Editing a minibinder against a CobE/GbiG domain protein

The target is a CobE/GbiG C-terminal domain-containing protein from Chromatiaceae.

Target sequence: MAQFPFPSQYSTGERPPTVAIGIGCMRGIALATLEAAVDAALRGLGPVTVIALASIERRRDEPALWQLARSHGWPLWFFSADELAVIPVARPSPSLLRSIGTASVAEAAALLAANRNGLAADPNGAPGEPPQLLVEKQAHQGVDGKWVTVAVAGIGPRP

Starting binder sequence: MNKEEKIKAKNEIIQNAKDLLKEAKEKGEADDDFSKDANFLIEVLFEMFPEEVTKEDFKEFMSIHSQIMDYHKIYLKKKKENQ

Modelled complex:
């Protein structure tokens, strides 16, 4: 398999950004659906270093999440609904607010994972630039009709 | 996604909700996983495709969601009585 240098990938002259991937999904989500969603979310970023795959604790029993993490060698983190709820959810309707315990799981999980892993990766403990969404929440439907949401957050340099 | 793809996705989400309700009716209840999936469909529909939701779509979806939650109440009542 031949590799081609891409100008955008190397024109910045920087190391690949460090990112965390956040996932929300329906129960019984297929691995193929997760792979397609993650591939789509990462496509526009070029090469990245993924330091964590993250989701909400209620999805801890989803085999496809563990399979995705294992196949890529990514650490897998789960956060409680309470931990995710401190992340602001912009512009929801009142009915969406009632489900806020899980609202915007993908974005909140990505941001929280990027922040905590960034702090852990800095042994000096000095606060760095806060994480930001590099890929805002995207939705993807699998062939079985089930939905996944994905977001990507990072602390890496901005252009 | 172009406009046509967004409309198709919105229609699929409403169809997903119809399928969940059908299954809940067949079972006579909706467990916690049904409730979580119904609420996840709210997130996808209204946060990702809000411009594609017509007034009629909104009424239909919220009616379906409410009915799923009624079957969830049946489940919760049975679970509480068995504990």
């Amino acid at each position: 398999m031949a590799q081609f240098p891409f100008p955008s990938q190397y024109s910045t002259g920087e190391r690949p950004p460090t990112v965390a991937i956040g996932i929300g999904c329906m129960r019984g989500i297929a691995l193929a659906t997760l792979e397609a969603a993650v591939d789509a979310a990462l496509r526009g970023l070029g090469p990245v270093t993924v330091i964590a795959l993250a989701s909400i604790e209620r999805r801890r029993d989803e085999p496809a999440l563990w399979q995705l993490a294992r196949s890529h060698g990514w650490p897998l983190w789960f956060f409680s609904a309470d931990e995710l709820a401190v992340i602001p959810v912009a512009r929801p309707s009142p009915s969406l607010l009632r489900s806020i315990g899980t609202a915007s799981v993908a974005e909140a999980a990505a941001l929280l994972a990027a922040n905590r892993n960034g702090l852990a990766a800095d042994p000096n403990g000095a606060p760095g630039e806060p994480p930001q969404l590099l890929v805002e929440k995207q939705a993807h439907q699998g062939v079985d009709g089930k939905w996944v949401t994905v977001a990507v957050a990072g602390i890496g340099p901005r252009p | 996604m172009n406009k046509e793809e967004k409309i198709k996705a919105k229609n699929e989400i409403i169809q997903n909700a119809k399928d969940l309700l059908k299954e809940a009716k067949e079972k006579g209840e909706a467990d916690d996983d049904f409730s979580k999936d119904a609420n996840f469909l709210i997130e996808v529909l209204f946060e990702m495709f809000p411009e594609e939701v017509t007034k009629e779509d909104f009424k239909e979806f919220m009616s379906i969601h409410s009915q799923i939650m009624d079957y969830h109440k049946i489940y919760l009542k049975k679970k509480k009585e068995n504990q």

All structures here are computer models, and every effect on binding is predicted from them rather than measured.

1. The first mutant changes glutamate 12 to tyrosine in the binder's first helix. Its predicted affinity trails that of the starting design, which remains the template, the best design so far. Glu12 rests against the target's Gln141, whereas the tyrosine version finds no reliable binding position. The ring may be too bulky here.

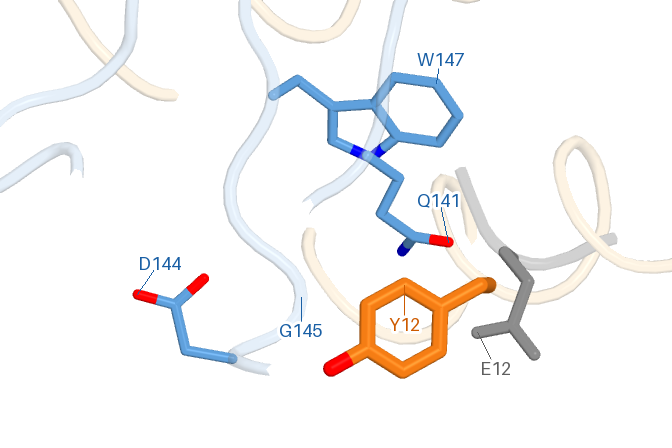
Glutamate 12 to tyrosine near the target's Gln141 and Trp147, with the old side chain gray, the new one orange and target residues blue. These views use one predicted model apiece and draw its polar contacts as dashes; the discussion ignores those that don't recur across predictions.

2. As a result of asparagine 16 to methionine in the first helix and glutamate 47 to methionine in the second, predicted affinity decreases sharply. In the template, Asn16 hydrogen-bonds to the target's Trp147 and Gly145 backbone, while Glu47 forms a salt bridge with its Lys137. Methionine can replace neither interaction, and the mutant cannot be placed with confidence. Both edits are dropped.

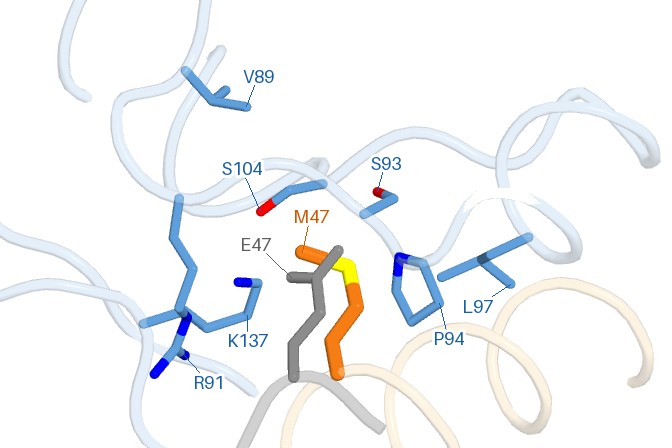
Glutamate 47 to methionine, with the target's Arg91, Pro94 and Lys137.

3. If glutamate 47 to threonine is tested, it is expected to come out far ahead of the template. The shorter side chain trades the salt bridge for a hydrogen bond to the target's Lys137. Thr47 also lies against target Arg91 and hydrogen-bonds to it through the backbone. The binder's Ile42, Phe46 and Met48 gain contact with the target's Thr102, Pro94 and Arg91, respectively, suggesting that the second helix sits more snugly. This mutant becomes the template.

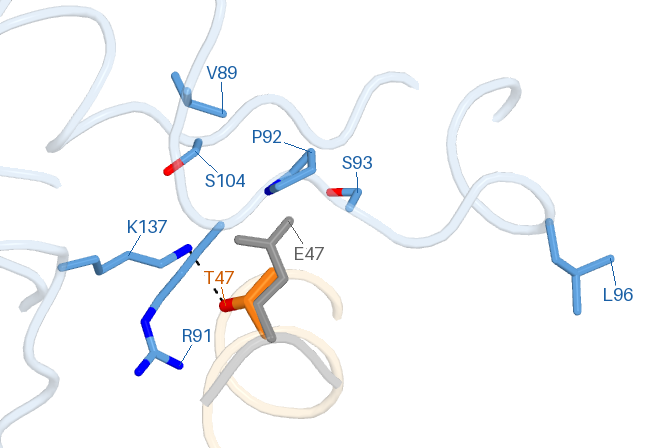
Glutamate 47 to threonine, with the target's Arg91, Ser104 and Lys137.

4. Next come phenylalanine 46 to tyrosine, late in the second helix, and phenylalanine 49 to valine, in the following loop. Relative to the template, this mutant is predicted to bind far worse and is set aside. Phe46 normally covers the target's Pro94 and Leu97, and Phe49 meets its Trp147. An added hydroxyl or a lost ring could spoil this nonpolar packing, but no dependable complex emerges to show which.

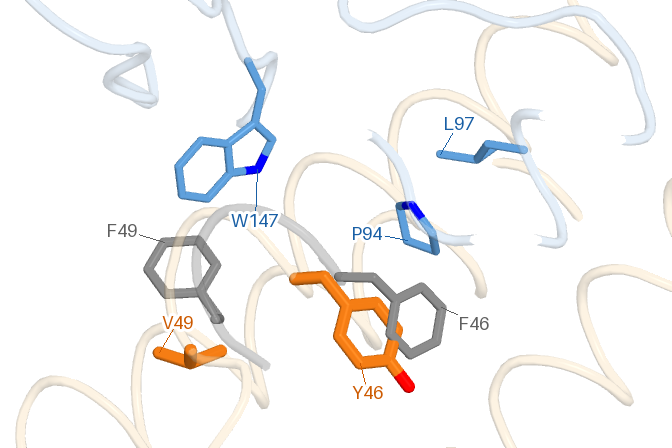
Phenylalanine 46 to tyrosine and phenylalanine 49 to valine, with the target's Pro94, Leu97 and Trp147.

5. The computed affinity conferred by phenylalanine 40 to tyrosine falls far below the template's. From the middle of the second helix, Phe40 nestles against the target's Gly24, Cys25, Met26, Trp147, Val148 and Thr149. Tyrosine adds only a hydroxyl, yet the binder's placement becomes uncertain. This largely nonpolar site probably lacks the room or a bonding partner for that group, and phenylalanine stays.

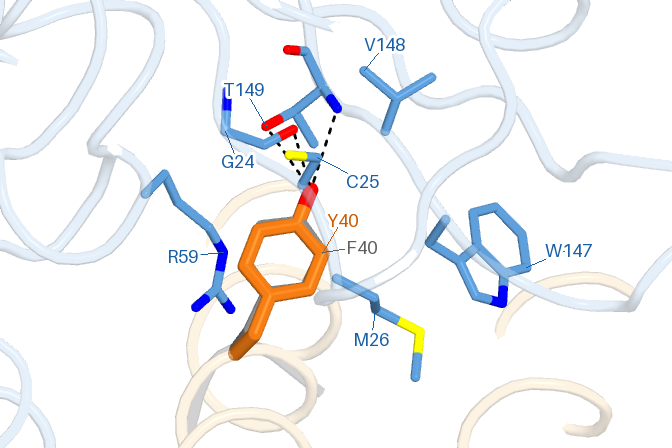
Phenylalanine 40 to tyrosine, with the target's Gly24, Met26, Trp147 and Thr149.

6. With leucine 41 to aspartate in the second helix and histidine 65 to phenylalanine in the third, modelled affinity drops steeply. Leu41 leans on the target's Met26, while His65 only grazes its Ile100. The mutant has no convincing bound arrangement. Burying a charge against methionine is a plausible cause, though neither edit is tried alone, and neither is kept.

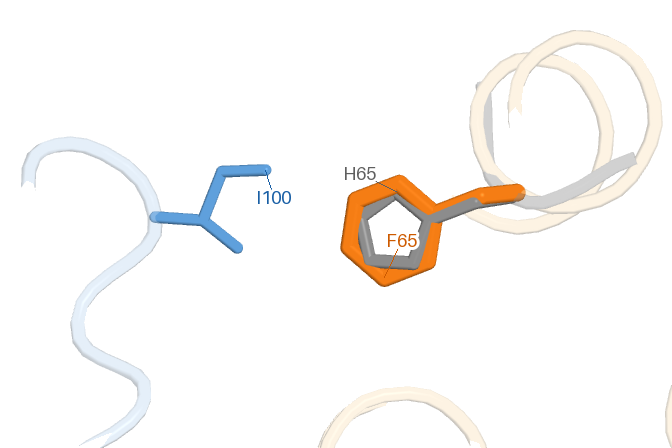
Histidine 65 to phenylalanine near the target's Ile100, with the mutant laid onto the template's pose.

7. If lysine 36 to tryptophan and isoleucine 42 to serine are tested together, their predicted binding should be about level with the template's. Both lie in the second helix. Trp36 keeps lysine's contact with the target's Arg58 and also reaches its Ile56. Ile42 fits against the target's Leu97, Ile100 and Thr102, but Ser42 merely brushes Ile100, and the binder's Phe46 and Met48 lose touch with target Pro94 and Arg91. Gains and losses may cancel, and the template is unchanged.

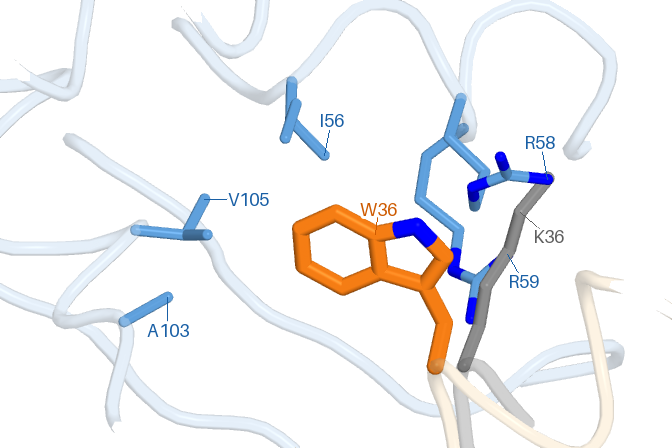
Lysine 36 to tryptophan, with the target's Ile56, Arg58 and Arg59.

8. Relative to the template, a mutant combining isoleucine 42 to methionine and glutamate 43 to glycine is expected to bind much worse. Glu43 touches the target's Ala103 and pairs with its positively charged Lys137. Glycine gives up that side chain and tends to destabilize helices, while methionine reshapes the surface facing target Leu97 and Ile100. The model is too uncertain to separate these effects, and both edits are discarded.

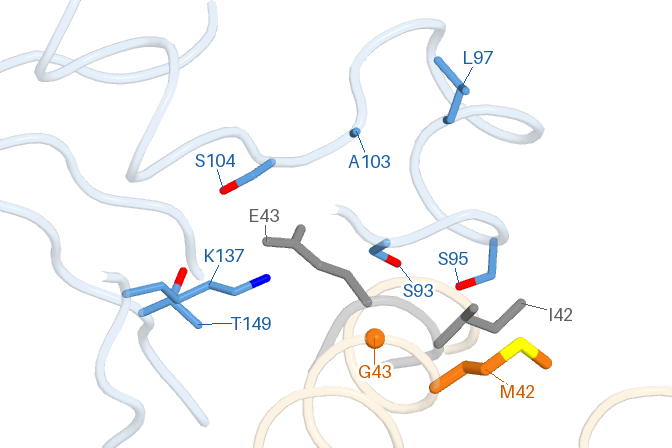
Isoleucine 42 to methionine and glutamate 43 to glycine, with the target's Leu97, Ala103 and Lys137.

9. The predicted affinity conferred by lysine 36 to arginine and phenylalanine 40 to arginine lags far behind that of the template, which stands. No trustworthy pose is found. The first edit keeps a positive charge where the binder meets the target's Arg58. The second is the likelier culprit, since it puts a charge where a ring fitted against the target's Met26 and Trp147.

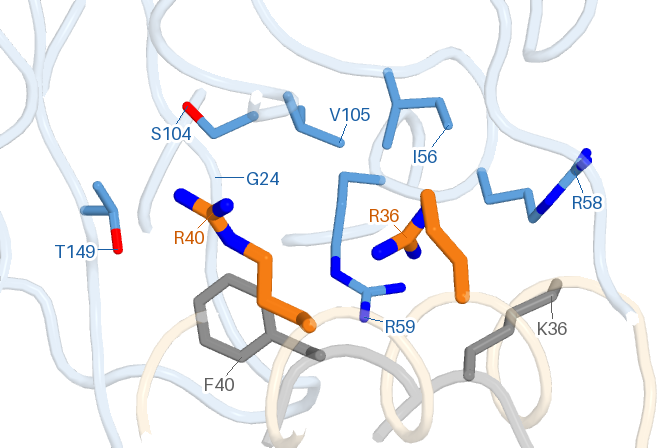
Lysine 36 to arginine and phenylalanine 40 to arginine, with the target's Gly24, Arg58, Arg59 and Thr149.

10. As a result of phenylalanine 40 to valine, computed affinity falls a long way, so the edit is dropped. Valine is nonpolar but probably too short to span the target surface from Gly24 across to Thr149, and the binder settles into no clear position. Together with the tyrosine result, this suggests that the site selects for shape as well as hydrophobicity.

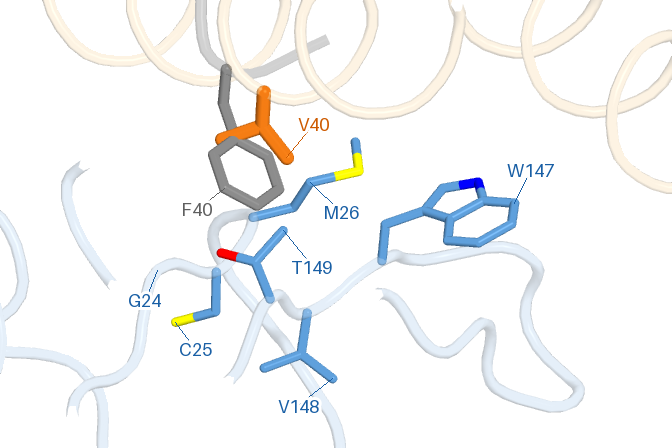
Phenylalanine 40 to valine, with the target's Gly24, Met26, Trp147 and Thr149.

11. If aspartate 31 to tyrosine and isoleucine 42 to glutamine are tested, the prediction puts them far behind the template. Asp31, in the loop before the second helix, forms a salt bridge with the target's Arg27, whereas Tyr31 finds no lasting partner. Of isoleucine's target contacts, polar Gln42 keeps only Ile100. The binder's Phe46 also leaves target Pro94 and Leu97, and Thr47 loses its backbone hydrogen bond to target Arg91. These combined losses probably explain the decline, and neither edit is retained.

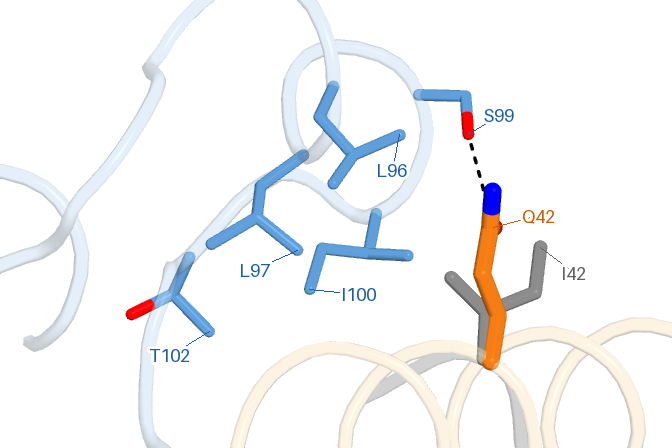
Isoleucine 42 to glutamine, with the target's Leu97, Ile100 and Thr102.

12. This mutant pairs glutamate 12 to histidine with methionine 48 to isoleucine, at the end of the second helix. Relative to the template, it is predicted to bind far worse and is not kept. His12 stays against the target's Gln141 and adds a hydrogen bond. Ile48 retains the target's Lys137 and Ala139 but loses its Arg91 and Gln138, perhaps for lack of methionine's flexible reach. The binder's Ile42 also parts from target Thr102, as does Phe46 from target Pro94 and Leu97.

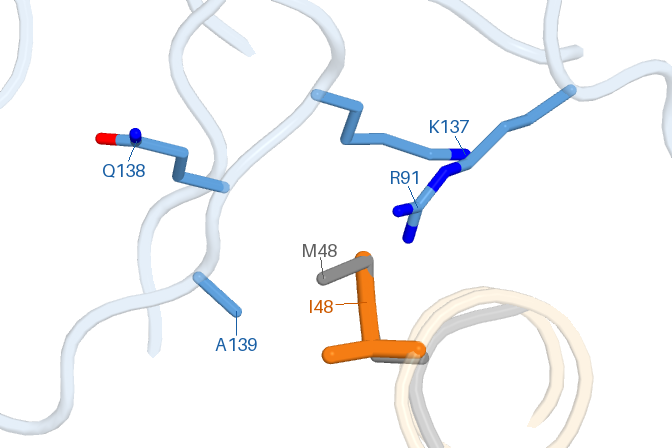
Methionine 48 to isoleucine, with the target's Arg91, Lys137, Gln138 and Ala139.

13. The modelled affinity conferred by glutamate 12 to serine and lysine 36 to aspartate exceeds that of the template. Ser12 hydrogen-bonds to the target's Gln141, where glutamate simply rested against it. Asp36 forms a salt bridge with the target's Arg58, where lysine offered a like charge. Both changes make chemical sense, though their shares of the gain are unknown. This mutant becomes the template.

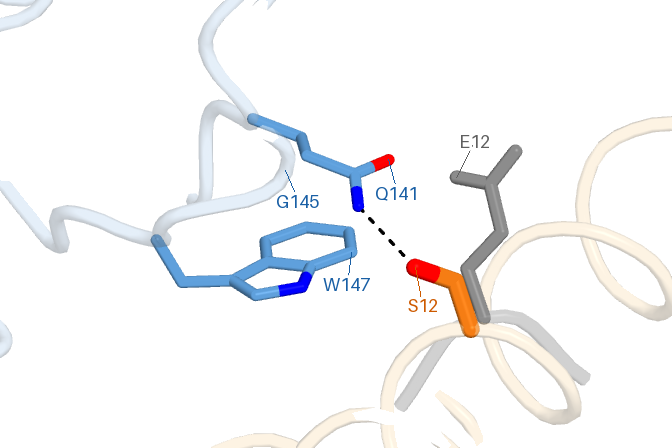
Glutamate 12 to serine, with the target's Gln141, Gly145 and Trp147.

14. As a result of aspartate 32 to glutamine and phenylalanine 34 to isoleucine, both early in the second helix, predicted affinity increases. Asp32 has a salt bridge to the target's Arg58, while Gln32 makes no consistent contact. Phe34 lies against the target's Arg27, which Ile34 hardly reaches. The contacts do not explain the gain. Both edits join the template.

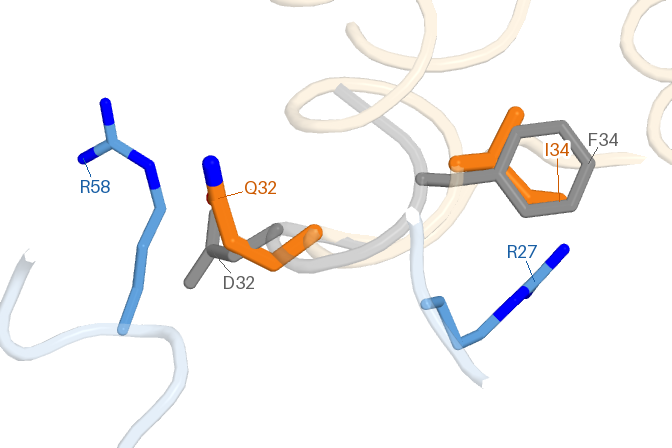
Aspartate 32 to glutamine and phenylalanine 34 to isoleucine, with the target's Arg27 and Arg58.

15. If asparagine 16 to tyrosine and phenylalanine 40 to asparagine are tested, they are expected to land far behind the template, which is kept. The mutant yields no credible complex. Tyrosine probably cannot reproduce the hydrogen bonds from Asn16 to the target's Gly145 and Trp147, and a small polar asparagine seems a poor substitute for the ring beside the target's Met26.

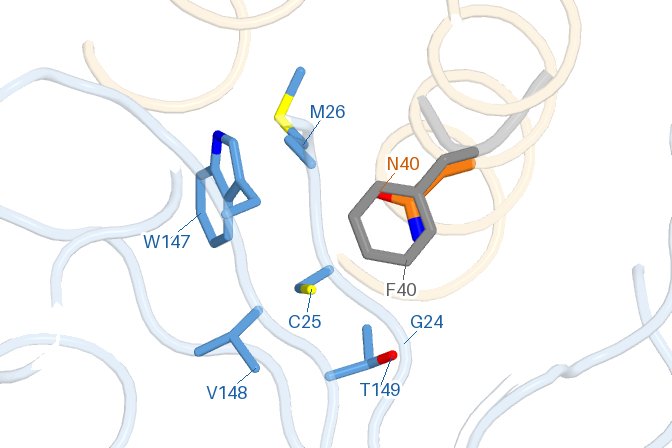
Phenylalanine 40 to asparagine, with the target's Gly24, Met26, Trp147 and Thr149.

The best design overall is mutant 14, which has a confidently modelled interface and is predicted to bind far better than the start. It carries glutamate 12 to serine, aspartate 32 to glutamine, phenylalanine 34 to isoleucine, lysine 36 to aspartate and glutamate 47 to threonine.

Final binder sequence: MNKEEKIKAKNSIIQNAKDLLKEAKEKGEADQDISDDANFLIEVLFTMFPEEVTKEDFKEFMSIHSQIMDYHKIYLKKKKENQ

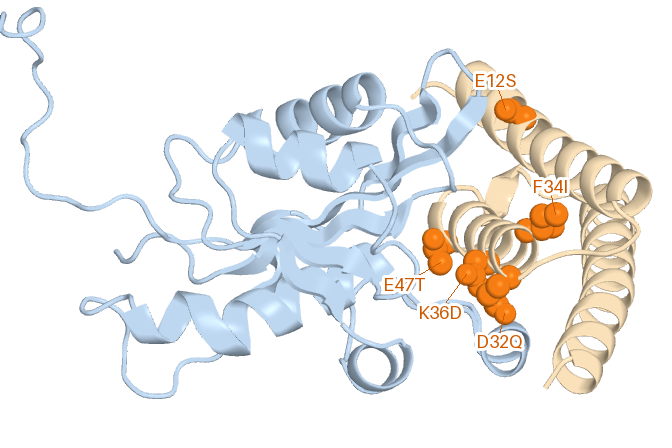
The whole final complex, with the target pale blue, the binder pale orange and the side chains that differ from the start as orange spheres.

Against this target, the predictions favor a nonpolar center built on the binder's Phe40, where both tyrosine and valine are very costly. Around it, the binder's Ala9, Ile13, Val44 and Phe49 meet target Trp147, and Leu41 covers target Met26. The binder's Ile42, Phe46 and Met48 extend this packing, although edits to them come only in pairs.

Around that center, the predictions favor polar groups matched to their partners. The clearest gain is threonine in place of glutamate at binder position 47, which shows that a salt bridge can be worth trading for a broader fit. The best design also sets its acidic Asp36, Asp37 and Glu43 against the target's basic Arg58, Arg27, Arg59 and Lys137, and uses its small Ser12 and Asn16 for hydrogen bonds. The models argue most clearly against replacing Phe40, and also against tyrosine at binder position 12. Paired edits suggest, less certainly, avoiding a charge at 41, glycine at 43, a shorter branched residue at 48 and the loss of Asn16.